Engineer: The target is a DUF2795 domain-containing protein from Cupriavidus, possibly just one domain of it, and the binder is a nanobody.

Target sequence: MTTRTKQDHGTRSQAGEQGGKSGGGEDTGMPNPIELQRALKGVDYPASRDQLLDKAREAGADASITEALEGIPDREYEDPAQVSEAVAHKR

Starting nanobody: QVQLQESGGGLVQPGGSLRLSCIASGRTFSIYIMGWFRQVPGKERTFVSGILWRIGVLYYVNSVKGRFTISRDRAKNTVYLQMNSLKPEDTAVYYCAAVLPYDYDLYWGQGTQVTVSS

Backbone model:
Amino acid sequence: MTTRTKQDHGTRSQAGEQGGKSGGGEDTGMPNPIELQRALKGVDYPASRDQLLDKAREAGADASITEALEGIPDREYEDPAQVSEAVAHKR
Amino acid sequence: QVQLQESGGGLVQPGGSLRLSCIASGRTFSIYIMGWFRQVPGKERTFVSGILWRIGVLYYVNSVKGRFTISRDRAKNTVYLQMNSLKPEDTAVYYCAAVLPYDYDLYWGQGTQVTVSS
């Protein structure tokens, strides 16, 4: 929850939507920052949320990635790191 | 333009620990994400843990939370994965990965085998 900031052991389980997948040897479908950025390759920064979504859909990104992008603030993102941070925080 | 060299894999008993390292060389000033994936034969490579290089935000899949710890040494361009309480299902080839801004390709290390045998 929001009052838990800075007290976790450096883990950020609040990347929204996914609280963690069942562990059974298949850790797929979760938006990790590397797979997110692969779906966004070719984006011209700064980029709006809609431009990010358009690029992800063009790349055939998994629904978890597009859902994460739909949940980030509707603003301009100056670089790929800001996008990944926004997905992680959803704030 | 970035080369990644992994080390630290090996054979370990269930409950044991291993520490993986990945040293980046080349155009390392541009790296903005580093992380770890793993692959079991016959399955897709899956995300394990990652770090946003500049701002230090950490990511873990739920199955490794509390057992694995990612960390970085920015001065040495090195990312680490401390793996504790290892289970047979953690057996896989572990790959270090890096992302540079505006680059369409991911950079991968060669992979290092981790085998947890009962």
């Amino acid at each position: 929850m929001t009052t838990r900031t800075k007290q976790d052991h450096g883990t950020r389980s609040q990347a929204g939507e996914q609280g963690g997948k069942s562990g059974g040897g298949e850790d797929t479908g979760m938006p990790n920052p590397i797979e997110l950025q692969r779906a966004l390759k070719g984006v011209d920064y700064p980029a709006s949320r809609d431009q990010l979504l358009d690029k992800a859909r063009e790349a055939g990104a998994d629904a978890s990635i597009t859902e994460a992008l739909e949940g980030i603030p509707d603003r301009e993102y100056e670089d790929p790191a800001q996008v990944s941070e926004a997905v992680a925080h959803k704030r | 333009q970035v080369q990644l060299q992994e080390s630290g894999g090996g054979l370990v008993q269930p409950g044991g620990s291993l520490r993986l390292s990945c040293i980046a060389s080349g155009r390392t000033f541009s790296i903005y994400i580093m992380g770890w994936f793993r692959q079991v034969p016959g399955k897709e490579r899956t995300f394990v843990s990652g770090i946003l290089w500049r701002i230090g935000v950490l990511y873990y899949v739920n199955s490794v939370k509390g057992r694995f710890t990612i960390s970085r040494d920015r001065a040495k361009n090195t990312v680490y994965l401390q793996m504790n309480s290892l289970k047979p299902e953690d057996t896989a080839v572990y790959y270090c990965a890096a992302v540079l801004p505006y680059d369409y390709d991911l950079y991968w290390g060669q992979g290092t085998q981790v085998t947890v045998s009962s």

Where is the site?

Analyst: It spans helices and loops, around target Pro33 to Gly42 and Pro80 to Ala88. Numbering is sequential along each chain, not an antibody scheme. All structures and binding effects here are computed rather than measured.

Engineer: What does Y104F do in CDR3, where the tyrosine rests on target Lys41 and Gly42?

Analyst: Predicted binding is essentially unchanged, so the start remains the working design. Phenylalanine touches target Lys41 and Pro80, and the hydroxyl seems dispensable.

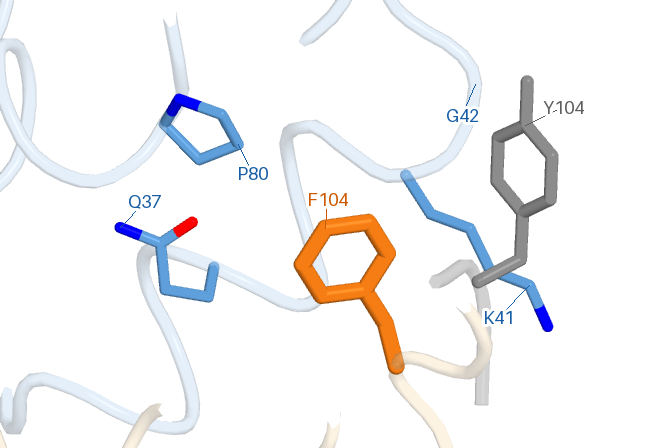
Y104F, with the old side chain gray, the new one orange, and target Gln37, Lys41, Gly42 and Pro80 blue. Dashes in these pictures mark polar contacts in a single prediction; only those that persist from model to model count as bonds in the text.

Engineer: And I33K+R54S+Y102R+Y104W? Besides Tyr104, only CDR1's Ile33 has steady contacts, with target Pro33, Ile34 and Gln37.

Analyst: The calculation disfavors it, and no reliable pose emerges. Lysine may suit that nonpolar patch poorly, but its effect isn't isolated.

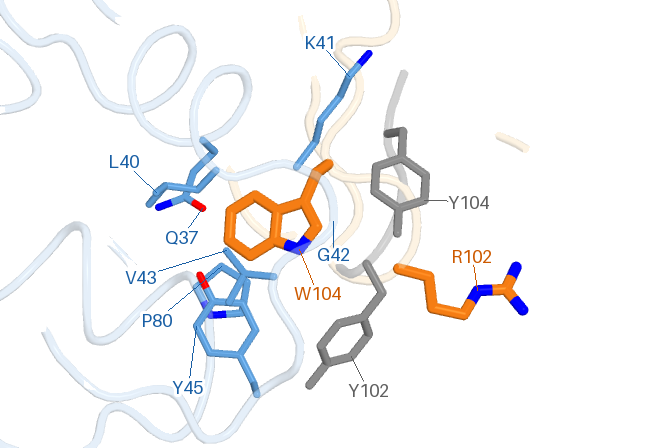
Y104W and Y102R overlaid on the earlier pose, near target Lys41, Tyr45 and Pro80.

Engineer: What about V99L in CDR3? The valine touches target Ile34.

Analyst: Predicted binding improves, and this becomes the working design. In a shifted pose, Leu99 meets target Gln37 and binder Tyr102 reaches target Pro80. The longer side chain may seat the loop better.

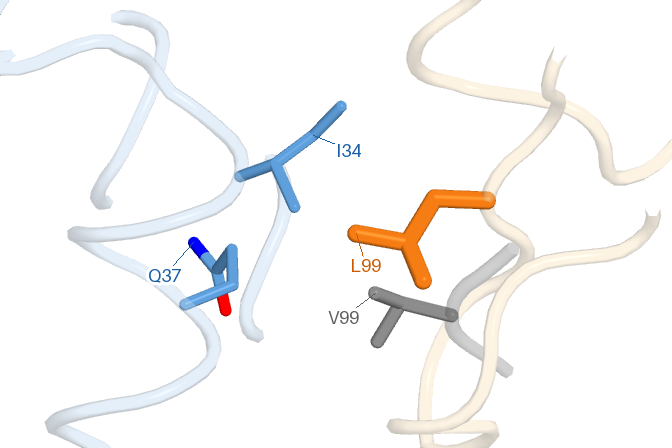
V99L beside target Ile34 and Gln37.

Engineer: Binder Tyr102 now lies against target Tyr45 and Pro80. How does Y102E fare?

Analyst: The modelled interaction is about as strong, and the edit isn't kept. Glutamate finds no steady partner, suggesting the ring isn't essential.

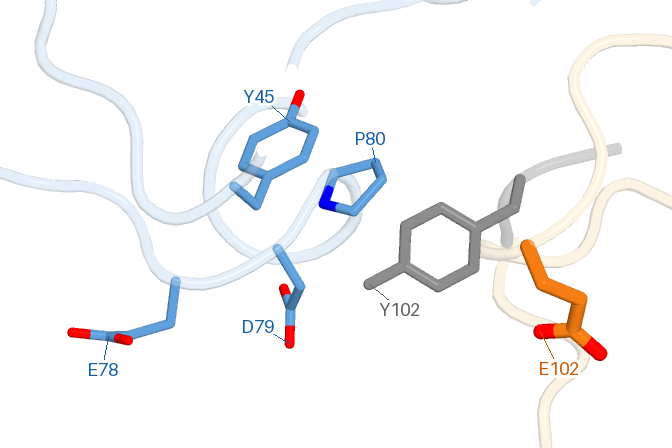
Y102E near target Tyr45, Glu78, Asp79 and Pro80.

Engineer: Take Y32W+Y102R+Y104F+L106G. CDR1's Tyr32 hydrogen-bonds to target Gln37 and touches Pro80 and Ala81; the others cover target Tyr45, Pro80, Lys41 and Ile34.

Analyst: Predicted binding falls sharply, leaving the pose uncertain. Crowding by tryptophan or packing lost with glycine could contribute.

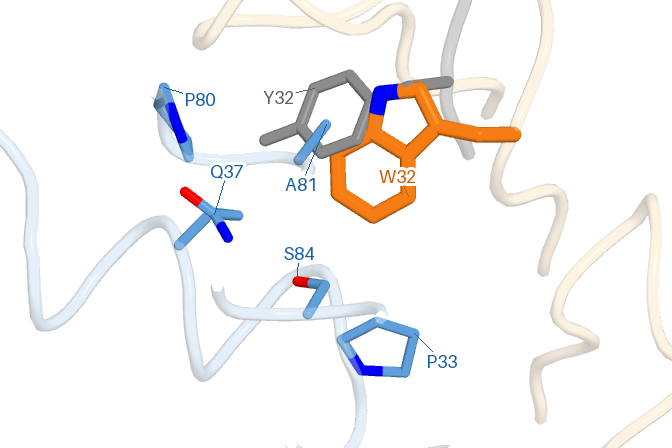
Y32W near target Gln37, Pro80 and Ala81.

Engineer: And Y104F with Leu99 in place, where the tyrosine touches only target Lys41?

Analyst: The calculation is roughly indifferent, so tyrosine stays. Phenylalanine keeps that contact, which probably depends on the ring.

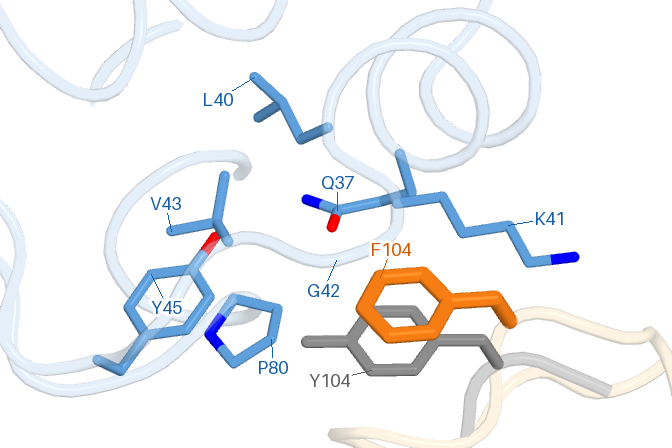
Y104F near target Gln37, Lys41 and Tyr45.

Engineer: What of I33V, shortening a side chain that sits on target Pro33 and Ile34?

Analyst: Predicted binding holds level, and isoleucine stays. Valine reaches both residues. New contacts elsewhere, including a hydrogen bond from binder Leu100's backbone to target Gln37, may offset its smaller size.

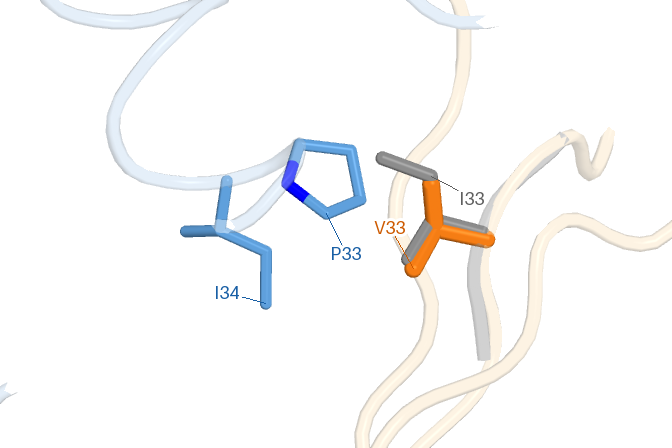
I33V at target Pro33 and Ile34, with the old binder overlaid on the new pose.

Engineer: Consider L52I+R54K+V57F+L106V. In CDR2, Leu52 touches target Pro33 and Ser84, Arg54 forms a salt bridge with target Glu85, and Val57 meets target Ala88. Leu106 contacts target Ile34.

Analyst: This variant is expected to be a much weaker binder, with no dependable pose. Reshaping so much of CDR2 may spoil its fit.

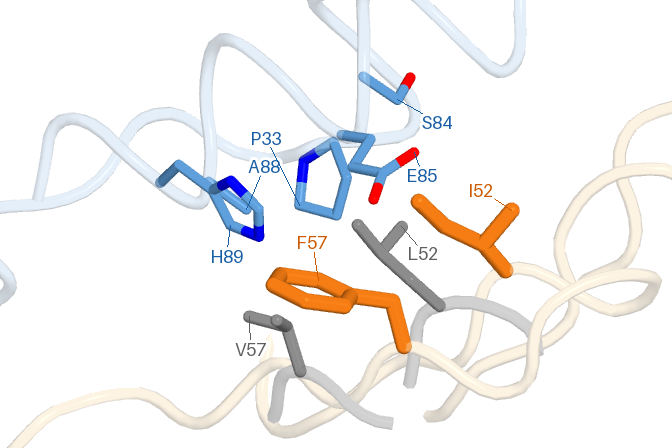
L52I and V57F near target Pro33, Ser84 and Ala88.

Engineer: Does Y102H matter, putting a different ring where tyrosine meets target Tyr45 and Pro80?

Analyst: The modelled interaction gets weaker. Histidine makes no lasting contact, and binder Val57 leaves target Ala88. Lost packing may outweigh the hydrogen bonds gained elsewhere.

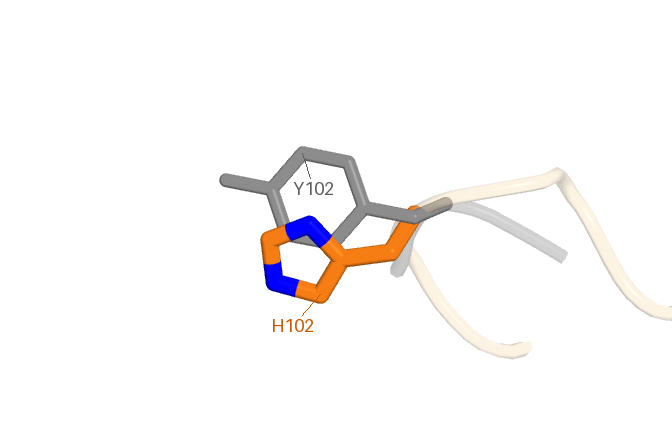
Y102H, with the old binder overlaid on the new pose and no target residue close enough to draw.

Engineer: And Y102D, replacing that same tyrosine?

Analyst: Predicted binding is reduced. Aspartate has no steady partner, but neither did the tolerated glutamate, so these contacts don't explain the difference.

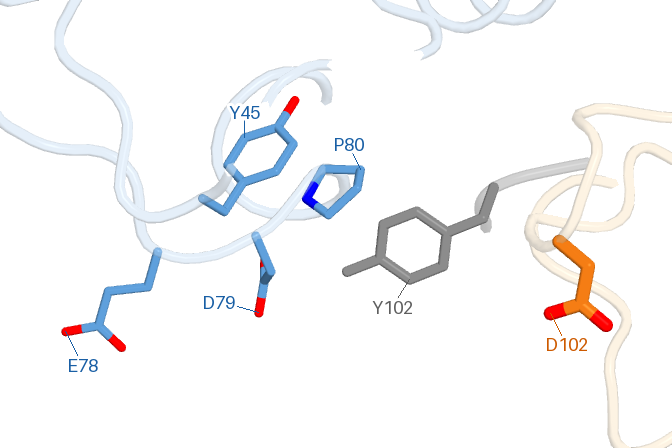
Y102D near target Tyr45, Glu78, Asp79 and Pro80.

Engineer: What about L52I alone, at the contact with target Pro33 and Ser84?

Analyst: It is predicted to destabilize the complex. Isoleucine retains only Ser84, and binder Tyr102 loses target Pro80. Branching nearer the backbone probably fits less well.

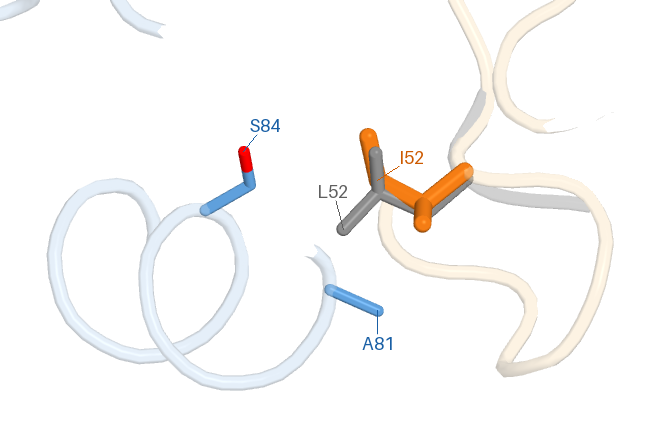
L52I near target Ala81 and Ser84, with the old binder overlaid on the new pose.

Engineer: How does L106Y do, where CDR3's leucine leans on target Ile34?

Analyst: It is disfavored by the calculation. Tyrosine still touches Ile34, so the contacts offer no clear cause, though its bulk may be awkward.

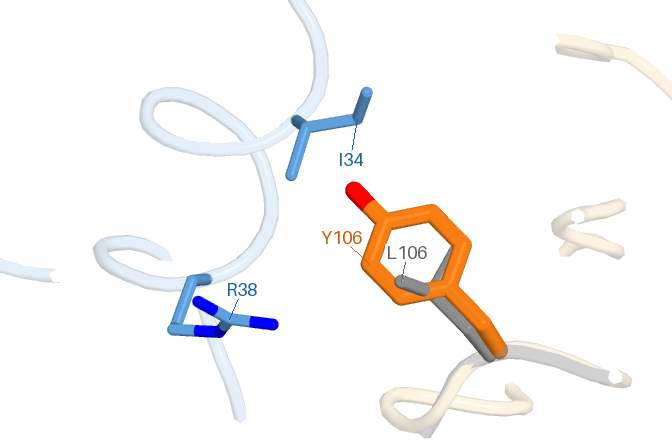
L106Y near target Ile34 and Arg38, with the old binder overlaid on the new pose.

Engineer: And Y59M in CDR2? That tyrosine lies on target Met30 and Pro33.

Analyst: The modelled interaction gets far weaker, and the nanobody can't be placed with confidence. Flexible methionine probably can't replace a flat ring against proline.

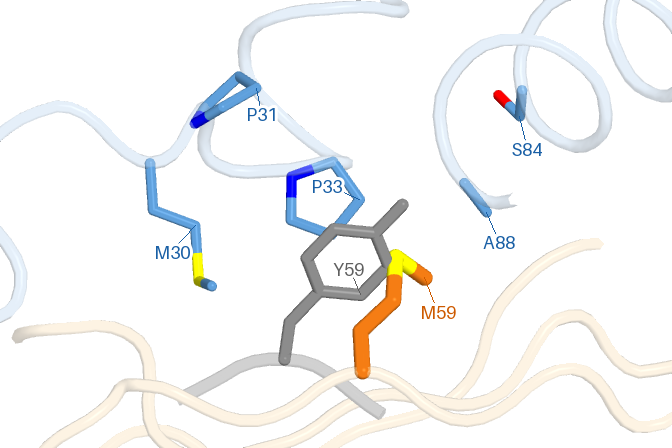
Y59M near target Met30, Pro31 and Pro33.

Engineer: What of I33N+R54N+L99V+D105P? Ile33 touches target Pro33 and Ile34, Arg54 pairs with target Glu85, Leu99 meets target Gln37, and Asp105 has no steady partner.

Analyst: It is strongly disfavored by the calculation, with no trustworthy pose. Lost nonpolar surface, a missing charge or proline's backbone constraint could each matter.

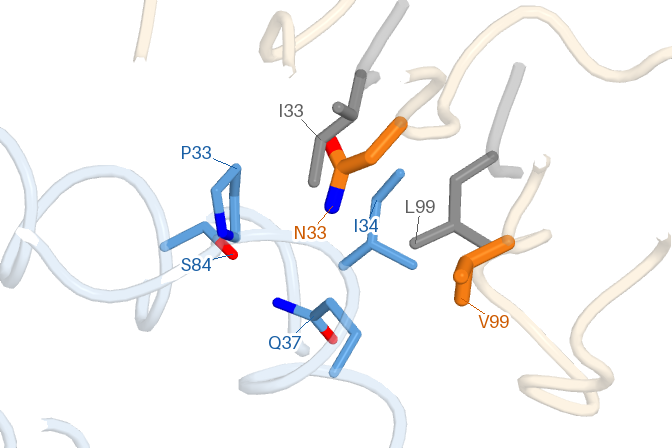
I33N and L99V near target Pro33, Ile34 and Gln37.

Engineer: And R54N+L99V+L100G+D105T? It alters the same partners of target Glu85 and Gln37, plus two CDR3 residues without steady contacts.

Analyst: Predicted binding is greatly reduced, and the pose is unresolved. Asparagine can't form the salt bridge and glycine may loosen the loop, but blame can't be assigned.

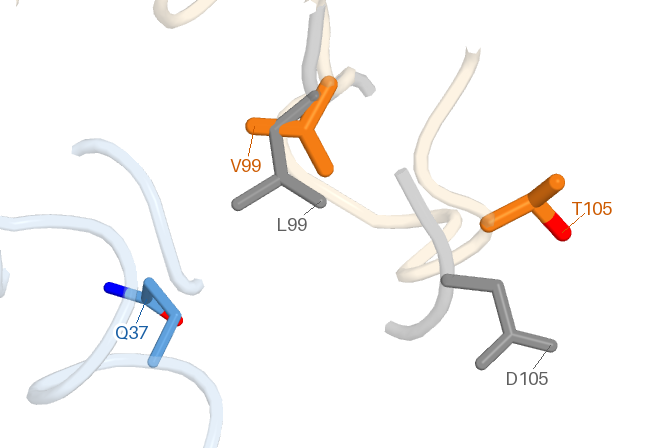
L99V and D105T overlaid on the earlier pose, with target Gln37.

Engineer: What does I33F do, where isoleucine meets target Pro33 and Ile34?

Analyst: It is expected to be a much stronger binder, and joins V99L in the working design. Phenylalanine touches both residues, and binder Leu99 now does too, while framework Phe47 loses target Asn32 and Ile34. The broad ring probably covers this nonpolar patch more fully than isoleucine or valine.

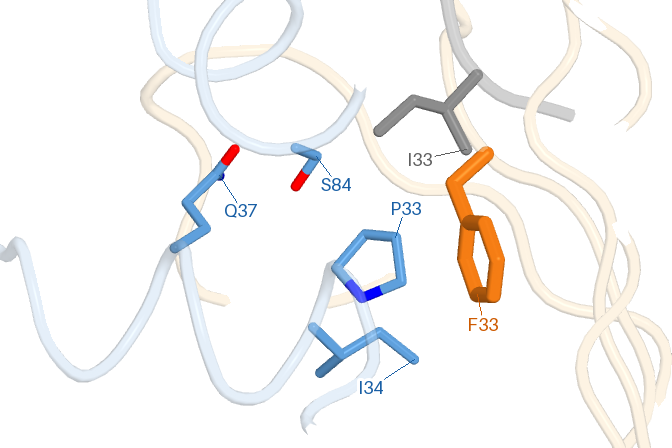
I33F near target Pro33, Ile34, Gln37 and Ser84.

Engineer: Consider Y32L+V57A+P101V+D103E. Tyr32 and Asp103's backbone hydrogen-bond to target Gln37. Tyr32 also touches target Pro80 and Ala81, Val57 target Ala88, and Pro101 target Pro80.

Analyst: The calculation favors it, and all four edits are carried forward. Leu32 keeps target Pro80 and Ala81, Val101 keeps Pro80, Ala57 only grazes Ala88, and Glu103 has no steady contact. Binder Arg54 gains a salt bridge to target Asp79, which may help offset the lost hydrogen bonds. No single edit can be credited.

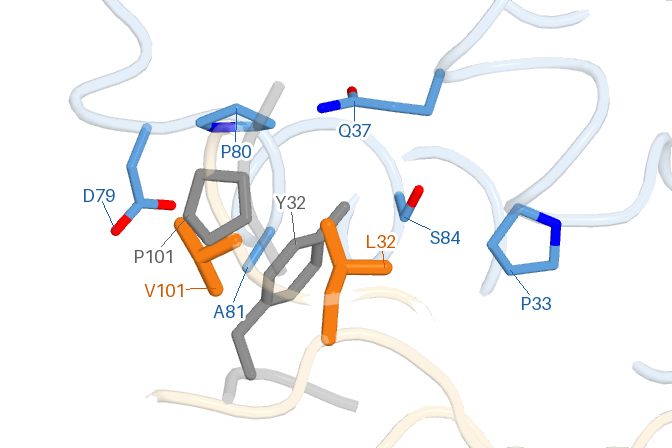
Y32L and P101V near target Gln37, Asp79, Pro80 and Ala81.

Engineer: What about reverting with L99V, now that the leucine touches target Ile34 and Gln37?

Analyst: The modelled interaction gets much weaker. Valine retains only Gln37, suggesting that leucine's length is needed to span both.

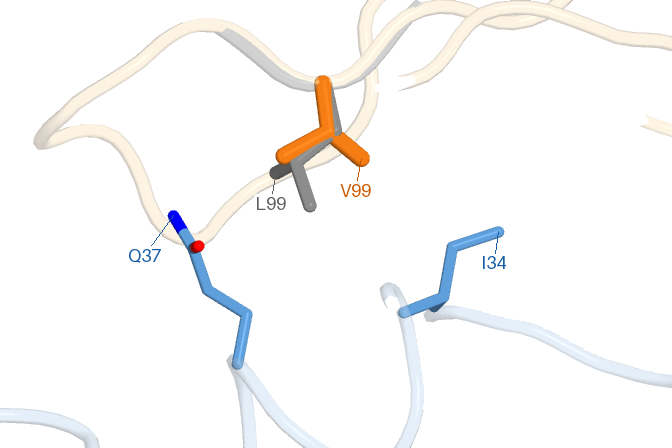
L99V at target Ile34 and Gln37, with the old binder overlaid on the new pose.

Engineer: And L32R+I55L+Y104D+L106I? In order, the old residues touch target Pro80 and Ala81; Glu85; Gln37 and Lys41; and Ile34.

Analyst: It is predicted to destabilize the complex greatly. Arg32 and Asp104 both gain hydrogen bonds to target Gln37, Leu55 adds target His89, and Ile106 keeps Ile34. However, binder Arg54 loses target Asp79, and Tyr102 loses target Pro80. The new bonds may not repay the cost of pulling charges from water, though the edits aren't separated.

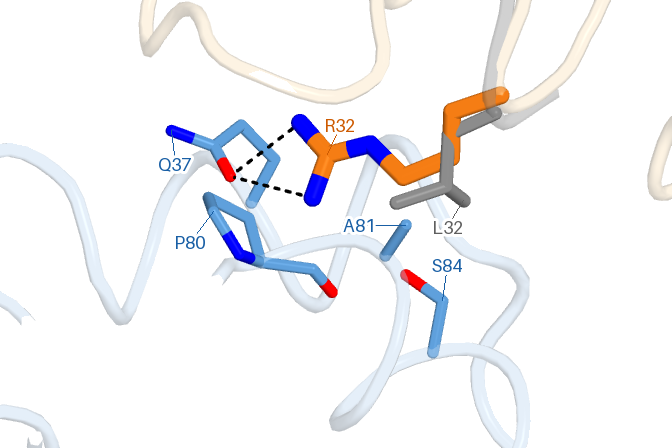
L32R near target Gln37, Pro80, Ala81 and Ser84, with the old binder overlaid on the new pose.

Engineer: Which design comes out best overall?

Analyst: Y32L+I33F+V57A+V99L+P101V+D103E, with a confidently modelled interface and predicted binding far better than the start's.

Final sequence: QVQLQESGGGLVQPGGSLRLSCIASGRTFSILFMGWFRQVPGKERTFVSGILWRIGALYYVNSVKGRFTISRDRAKNTVYLQMNSLKPEDTAVYYCAALLVYEYDLYWGQGTQVTVSS

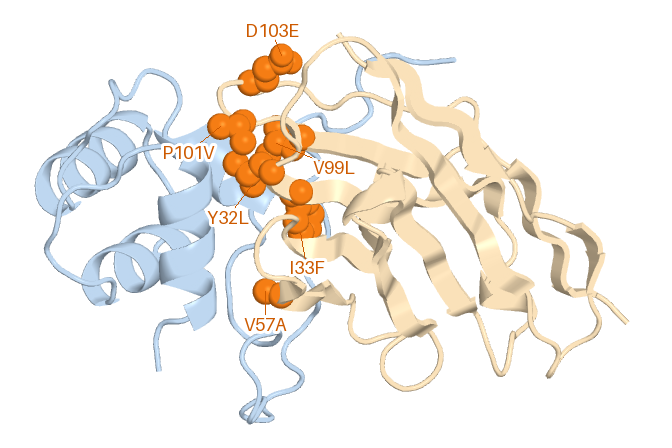
The final complex, with the target pale blue, the binder pale orange and side chains differing from the start as orange spheres.

Engineer: So what does this target want from a binder?

Analyst: The predictions favor close nonpolar coverage of target Pro33 and Ile34: aromatic rings at binder positions 33 and 59, and leucines at 52, 99 and 106. Beside that patch, binder Leu32, Val101 and Tyr102 surround target Pro80, and binder Arg54 pairs with target Asp79 and Glu85, though positions 32, 54 and 101 never change alone. Binder position 104 accepts tyrosine or phenylalanine against target Lys41.

In the binder, the calculation disfavors valine at 99, isoleucine at 52, methionine at 59, tyrosine at 106, and histidine or aspartate at 102, although glutamate is tolerated there. Extra hydrogen bonds alone don't ensure stronger predicted binding.